Engineer: The target is a sulfurtransferase of the TusA family from Heliorestis, a family of small proteins known for relaying sulfur inside cells, and the sequence I have may be only one domain of it. The binder is a nanobody, numbered here straight along its chain.
Target sequence: MPTHYIEVTPATDQLAILSDRIRELDRHDELVIIMDAKDAHQQDRVFEFLRLQGFDYQPQGSHDGNEYRVIAKRRFH
Starting nanobody sequence: QVQLQESGGGLVQAGGSLRLSCAASGHTVSDLNMGWFRQAPGKEREFVGAILGSVGYTSYADSVKDRFTISRDNAKNTVYLEMNNLKPEDTAVYYCAATSDDFLVLEDPNEYDYWGQGTQVTVSS

Predicted complex (target, then binder):
Amino acid sequence: MPTHYIEVTPATDQLAILSDRIRELDRHDELVIIMDAKDAHQQDRVFEFLRLQGFDYQPQGSHDGNEYRVIAKRRFH
Amino acid sequence: QVQLQESGGGLVQAGGSLRLSCAASGHTVSDLNMGWFRQAPGKEREFVGAILGSVGYTSYADSVKDRFTISRDNAKNTVYLEMNNLKPEDTAVYYCAATSDDFLVLEDPNEYDYWGQGTQVTVSS
């Protein structure tokens, strides 16, 4: 069960990139999303996207406060 | 075309330290996902650690966690592997690897498109 990593930045259409990449995940795969800790609006948009796409997620701040990571897995129903 | 060149390997006694360098050309290191792998004789390449993207997120194999540190100097276009408290089990050829792909399984060598030639690290007891 591999863990896939992606960095998401505010400079691009980050939700379109995420939408494309989550199609590559198998049902049990783990996704780690790396984001800039300073951009709360981007973080909120990513959380809403994950919720709408059926993921459970666990946000985690970095040790040094520079990056923010989200661990996401598809919710089973 | 990305080219990677490792340096800094050598012979060191157990408990010692080394810093490896991976100089990149043909691409900016902050735009790459870069990994360190190692290979001991008769074994498969083993993931050591990685540094990702513009924010510089680092991840390490459990066997080297808290002893090894990956850092980056963007002005020199170089990634470093600082190895502390070295053990004979750390003896291997160390490789740096890179990909411009933004989506990867860090520990899988097949995810990386560019590889250096390797540098030997030998830890004597």
Which part of the target does the nanobody face?

Analyst: Mostly one strand, Thr3 to Val8, with neighbouring strand residues Leu31, Ile34, Met35, Asp36, Glu67 and Arg69. Helix residues Ile17, Arg21 and Glu24 flank it, along with loop residues Pro2, Thr9 and Leu25. So the surface mixes greasy patches with charges of both signs. Two of the nanobody's binding loops, CDR2 and CDR3, cover it. The structures are models, and each verdict on binding comes from a computed score of the interface, not a measurement.

Engineer: Start with Phe103→Trp in CDR3. In the starting design, Phe103 lies against the target's His4, Ile6, Arg21, Glu24, Leu25 and Leu31. Does the mutation sacrifice binding strength?

Analyst: Yes, some strength is predicted to be lost, so Phe103 stays. The model finds no trustworthy placement for the mutant, so Trp103's contacts can't be read. One plausible reason is size: Trp is bulkier than Phe, and this spot may not have room for it.

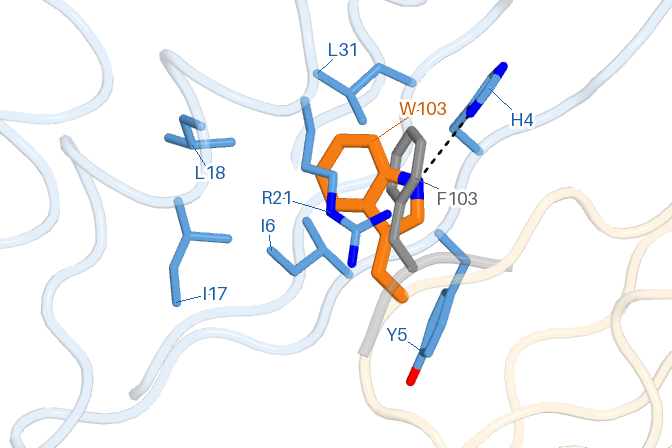
Close-up of Phe103→Trp, with the old side chain in gray, the new one in orange and target residues including His4, Ile6, Arg21 and Leu31 in blue. These views use one predicted model apiece and draw its polar contacts as dashes; the description keeps to bonds found in a majority of the models.

Engineer: Next is Val55→Leu in CDR2. Val55's backbone hydrogen-bonds to the target's Glu7, and its side chain touches Glu7 and Glu67. Does the change weaken or strengthen the grip?

Analyst: It strengthens it, by prediction, and Leu55 is carried forward into the current lead. The backbone hydrogen bond to Glu7 remains, while the side chain now meets Glu7, Ile34, Met35 and Asp36. Nearby, Asp102 gives up a salt bridge with Arg21 and touches Ile17, and Phe103 reaches Leu18. The longer greasy side chain probably gains from meeting Ile34 and Met35.

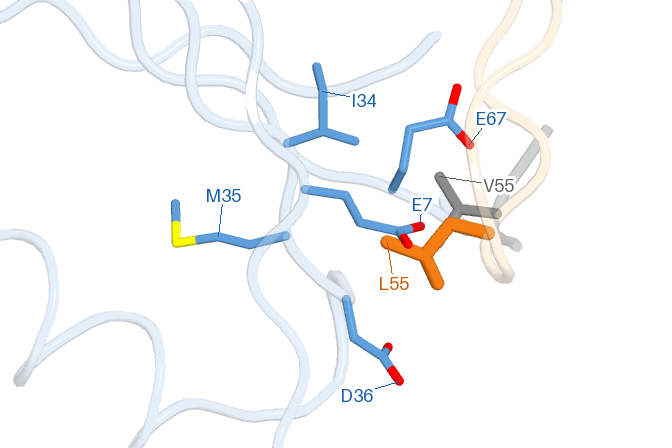
Close-up of Val55→Leu with the target's Glu7, Ile34, Met35, Asp36 and Glu67.

Engineer: On that lead, take Leu106→Tyr in CDR3. Leu106 rests against the target's Tyr5. Is this mutant something I'd regret ordering, binding-wise?

Analyst: Probably; binding is predicted to get much worse, and Leu106 is kept. The model offers no reliable pose, so there are no new contacts to interpret. Tyr is larger and more polar than Leu, and either property could be the problem.

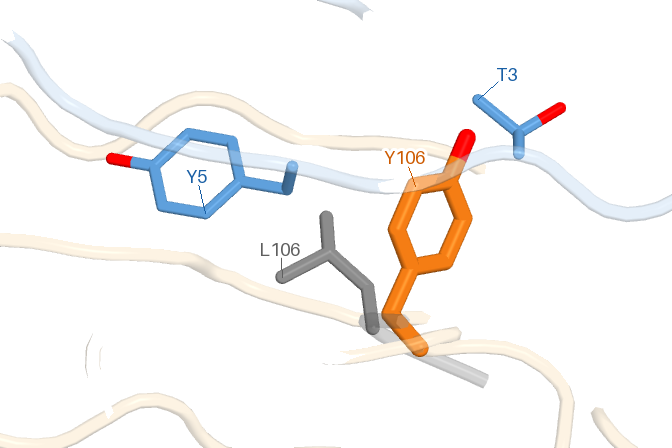
Close-up of Leu106→Tyr with the target's Thr3 and Tyr5.

Engineer: Same position, same Tyr5 contact, but a charged residue: Leu106→Arg. Is it correct to say this mutant outperforms the current lead?

Analyst: Incorrect; it is expected to underperform by a wide margin, and the lead is unchanged. Again the placement is too uncertain to read. A likely factor is that Arg puts a positive charge where Leu offered a greasy surface to Tyr5.

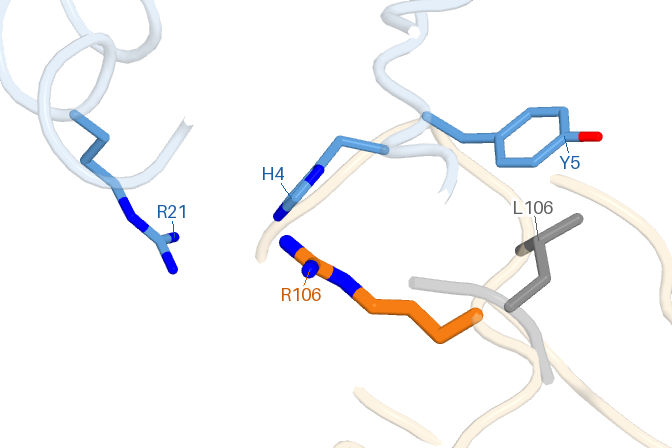
Close-up of Leu106→Arg, the mutant laid onto the earlier design's pose, with the target's His4, Tyr5 and Arg21.

Engineer: Then a gentler swap, Leu106→Val, which stays nonpolar but is smaller. Does the binder hold the target better with it?

Analyst: No, worse in the prediction, though not as severely as with Tyr or Arg. Leu106 stays. Val106 touches Thr3 and Tyr5 and pairs backbone to backbone with Thr3. Elsewhere, Leu52's backbone gains a hydrogen bond to Tyr5, but Leu55's loses the one to Glu7. Tyr57 trades Glu67 for Val32, and Leu55 trades Asp36 for Glu67. Val may simply fill the spot less well, being smaller.

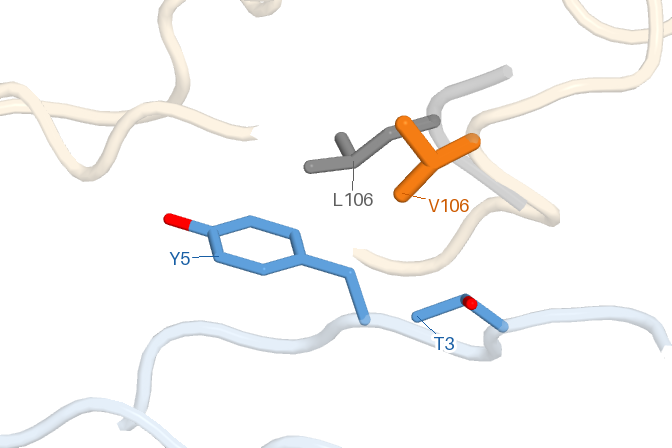
Close-up of Leu106→Val with the target's Thr3 and Tyr5.

Engineer: Back to CDR2 with Leu55→Tyr. In the lead, Leu55 touches Glu7, Ile34, Met35 and Asp36, and its backbone bonds to Glu7. Is strength sacrificed?

Analyst: No, strength is predicted to be preserved, about level with the lead, so Leu55 remains. Tyr55 keeps all those contacts and adds Val8, Thr9 and Glu67, with side-chain hydrogen bonds to the backbone of Val8 and Asp36. Meanwhile Asp102 loses Ile17 and Phe103 loses Leu18. Those losses may offset the gains, but the contacts alone don't settle it.

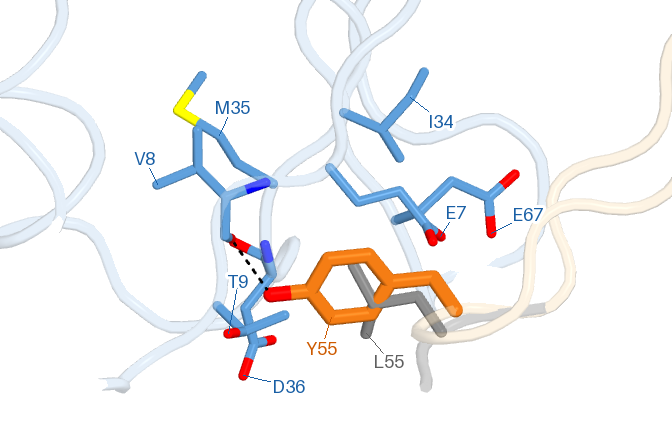
Close-up of Leu55→Tyr with target residues including Glu7, Val8, Thr9, Ile34 and Asp36.

Engineer: Now Gly53→Thr, also in CDR2. Gly53 has only marginal contact with Glu7. Would this weaken or strengthen the grip?

Analyst: Neither; the modelled grip is essentially unchanged, and Gly53 stays. Thr53's backbone hydrogen-bonds to Glu7, as Gly56's now does, while Ser54 loses a hydrogen bond to that residue. Leu52 shifts from Tyr5 to Glu7, and the salt bridge to Arg21 passes from Asp101 to Asp102. This looks like an exchange of similar contacts, which would fit a level result.

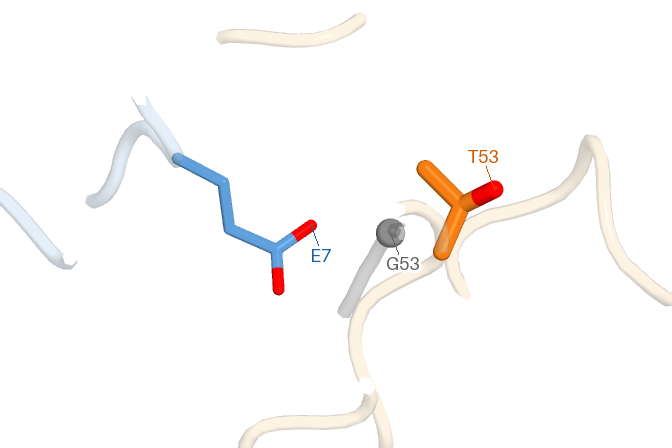
Close-up of Gly53→Thr with the target's Glu7.

Engineer: Consider Phe103→Glu in CDR3. In the current lead, Phe103 touches His4, Ile6, Leu18, Arg21, Glu24 and Leu25. Would I regret this one?

Analyst: Probably; binding is predicted to be worse, so Phe103 is retained. Glu103 hydrogen-bonds to His4 and still touches His4, Ile6 and Arg21, but the contacts with Leu18 and Leu25 are gone. The Arg21 salt bridge moves from Asp101 to Asp102, which no longer touches Ile17. Glu103 also sits close to the target's Glu24, and two negative charges repel, which may outweigh the new hydrogen bond.

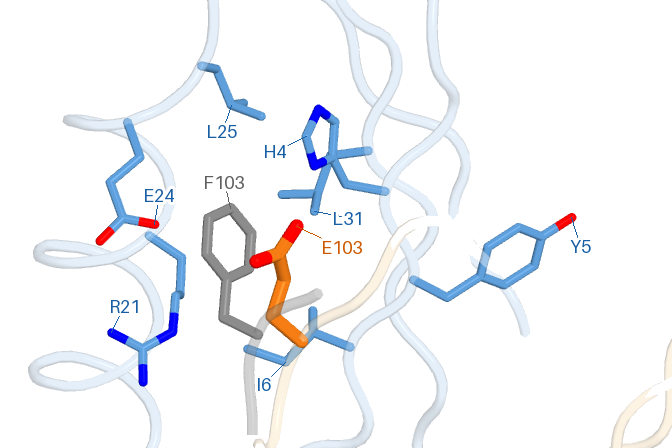
Close-up of Phe103→Glu with target residues including His4, Ile6, Arg21, Glu24 and Leu25.

Engineer: At the Tyr5 contact again, Leu106→Lys. Does this mutant outperform the lead?

Analyst: No, that would be incorrect; it is predicted to fall far behind, and Leu106 stays. The model can't place it with confidence. As with Arg, a positive charge replacing a greasy side chain is the likeliest culprit.

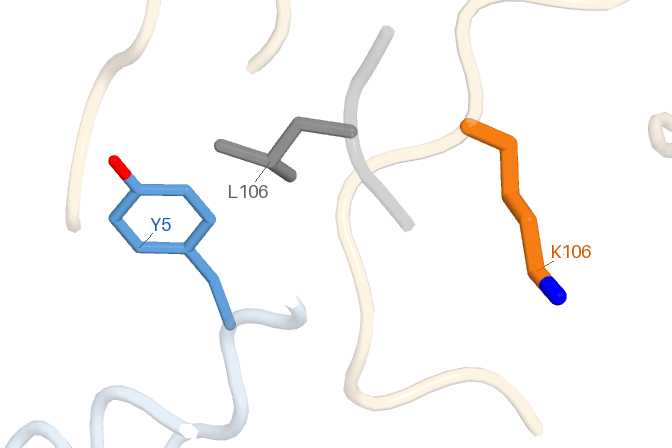
Close-up of Leu106→Lys with the target's Tyr5.

Engineer: Asp102→Tyr, in CDR3. Asp102 currently touches Gln14 and Ile17. Is binding better with Tyr?

Analyst: No, about the same by prediction, and Asp102 stays in the lead. Tyr102 meets the same two residues, Gln14 and Ile17. Swapping a charged side chain for a large aromatic one seems to matter little here, perhaps because neither makes a strong, specific contact.

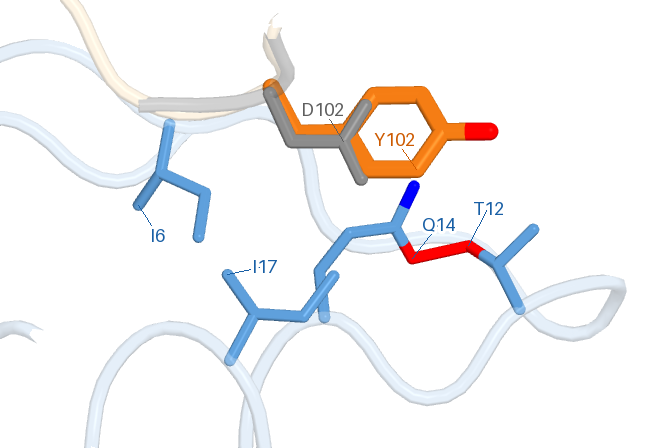
Close-up of Asp102→Tyr with the target's Ile6, Thr12, Gln14 and Ile17.

Engineer: Gly56→Tyr, in CDR2. Gly56 only grazes Glu7. Does the mutation cost strength?

Analyst: Yes, a great deal in the prediction, so Gly56 is kept. Tyr56 itself still only grazes Glu7. Around it, Asp102 regains a salt bridge with Arg21 but loses Ile17, and Phe103 loses Leu18. These contacts don't explain so large a drop.

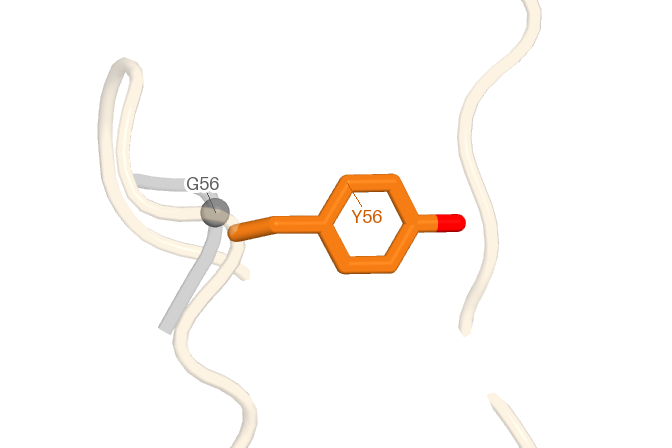
Close-up of Gly56→Tyr, with no target residue near enough to be drawn.

Engineer: Ser54→Ile is beside it in CDR2. Ser54 makes a backbone hydrogen bond to Glu7 and a further hydrogen bond to the same residue. Which way does the grip go?

Analyst: Stronger, by prediction, so Ile54 joins Leu55 in the new lead. Ile54 keeps the backbone hydrogen bond and touches Glu7 and Gln14. The backbones of Gly56 and Tyr57 now also bond to Glu7. Leu52 moves from Tyr5 to Glu7, while Leu55 loses Asp36 and Asp102 loses Ile17. The larger nonpolar side chain may cover more of the target than Ser did, making up for the lost hydrogen bond.

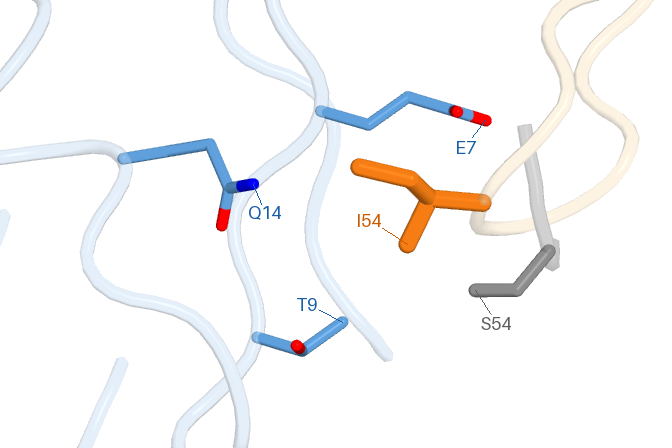
Close-up of Ser54→Ile with the target's Glu7, Thr9 and Gln14.

Engineer: With Leu55 and Ile54 in place, try Phe103→Leu. Phe103 now touches His4, Ile6, Leu18, Arg21, Leu25 and Leu31. Is this something I'd regret ordering?

Analyst: The prediction says no; binding improves, and Leu103 enters the lead. Leu103 touches His4, Ile6, Arg21 and Glu24, a shorter list than before, so the contacts don't account for the gain. Leu is smaller than Phe yet still greasy, and perhaps it fits this spot with less crowding.

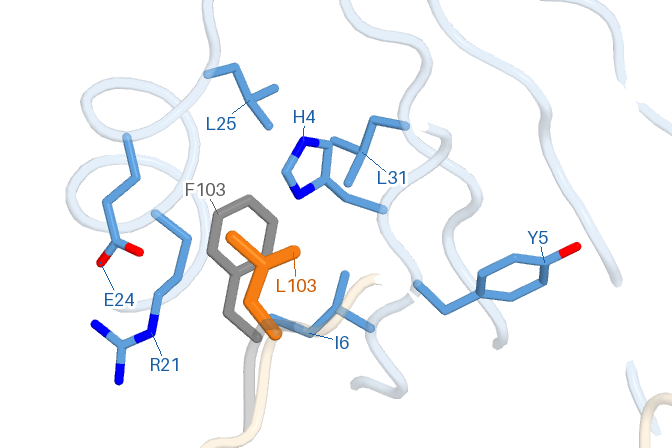
Close-up of Phe103→Leu with target residues including His4, Ile6, Arg21, Glu24 and Leu31.

Engineer: From that lead, Leu103→Pro, giving up the contacts with His4, Ile6, Arg21 and Glu24 that Leu103 makes. Does the mutant beat the lead?

Analyst: It does not; it is predicted to do far worse, and Leu103 stays. No dependable pose emerges. Pro is nonpolar too, but its ring stiffens the backbone, which may not suit this loop.

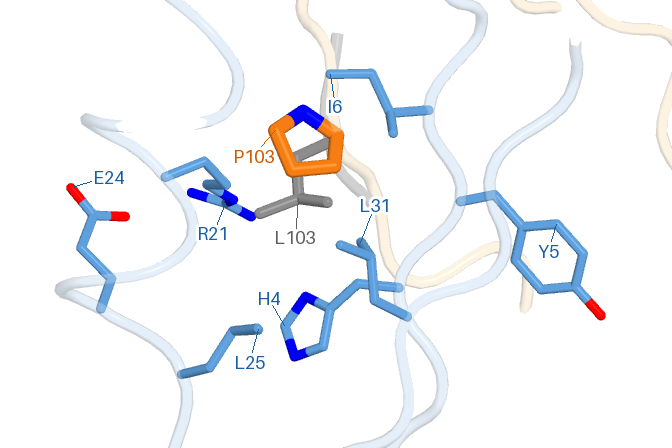
Close-up of Leu103→Pro with target residues including His4, Ile6, Arg21 and Glu24.

Engineer: Asp102→Asn removes a charge. Asp102 now touches Ile6 and Arg21 and forms a salt bridge with Arg21. Is binding better without it?

Analyst: No, roughly equal in the prediction, so Asp102 remains. Asn102 loses the salt bridge and has only faint contact with Tyr5, Ile6, Glu7, Gln14 and Ile17. That salt bridge probably contributes little overall, in keeping with the level result for Tyr here.

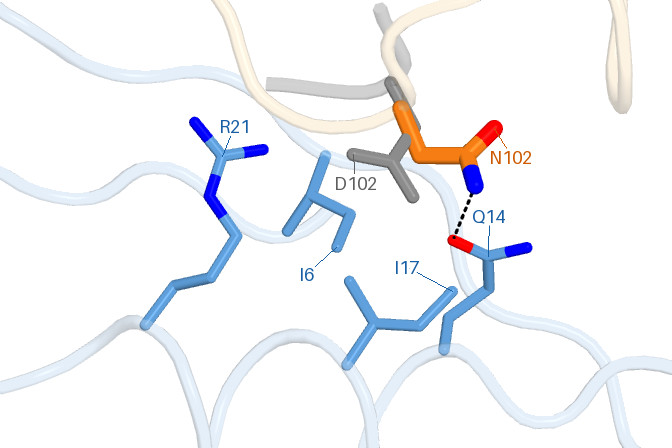
Close-up of Asp102→Asn with the target's Ile6, Gln14, Ile17 and Arg21.

Engineer: Val105→Tyr, further along CDR3. Val105 touches the target's Pro2 and His4. Is strength sacrificed?

Analyst: Yes, heavily, according to the prediction, and Val105 stays. Tyr105 still reaches Pro2 but loses His4. A bulky aromatic side chain may be too large for a place that a small one fills well.

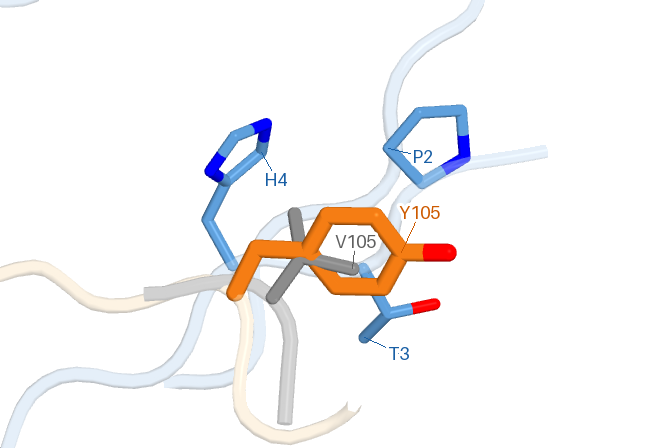
Close-up of Val105→Tyr with the target's Pro2, Thr3 and His4.

Engineer: And Leu106→Gly, which removes the side chain resting on Tyr5. Weaker or stronger?

Analyst: Much weaker, by prediction, so Leu106 stays. The model gives no reliable pose. Gly has no side chain to lay against Tyr5, which is probably the loss that matters.

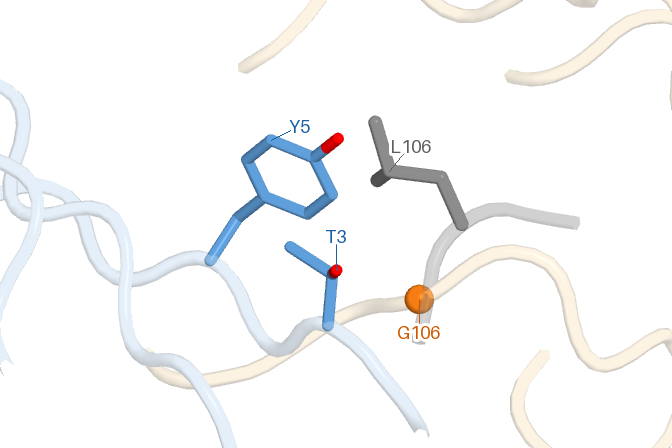
Close-up of Leu106→Gly with the target's Thr3 and Tyr5.

Engineer: So which design comes out on top?

Analyst: The one carrying Val55→Leu + Ser54→Ile + Phe103→Leu. It is predicted to bind far better than the starting nanobody, with moderate confidence in the modelled interface.
Final nanobody sequence: QVQLQESGGGLVQAGGSLRLSCAASGHTVSDLNMGWFRQAPGKEREFVGAILGILGYTSYADSVKDRFTISRDNAKNTVYLEMNNLKPEDTAVYYCAATSDDLLVLEDPNEYDYWGQGTQVTVSS

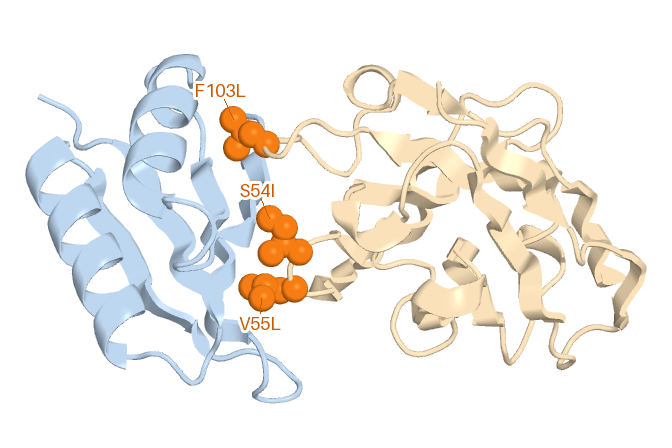
The whole final complex, with the target in pale blue, the nanobody in pale orange and the side chains that differ from the start as orange spheres.

Engineer: What does this target want from a binder, then?

Analyst: The predictions favor greasy side chains of the right size along the Thr3 to Val8 strand. Position 106, against Tyr5, is the strictest: Leu is best, Val is worse, and Tyr, Arg, Lys and Gly are all far worse. Position 103, near His4, Ile6 and Arg21, favors Leu over Phe. Trp and Glu fall below Phe, and Pro does badly even against Leu. At 105, beside Pro2 and His4, keep the small Val and avoid Tyr.

In CDR2, position 55 favors Leu over Val near Ile34 and Met35, with Tyr about as good as Leu. Position 54 favors Ile over Ser. Keep Gly at 56, since Tyr there is very costly for reasons the contacts don't show.

Engineer: And where is there freedom?

Analyst: At 53, Gly and Thr come out level, and at 102, so do Asp, Asn and Tyr, so a salt bridge to Arg21 from 102 looks optional. In the final model, Glu7 takes backbone hydrogen bonds from CDR2 residues 53 to 57, Leu104 pairs backbone to backbone with Tyr5, and Tyr57 hydrogen-bonds to Arg69. Those contacts look worth preserving, but no mutation at 104 or 57 tests them. Each of the three gains also appeared on the lead of its moment, so its size might differ in another background.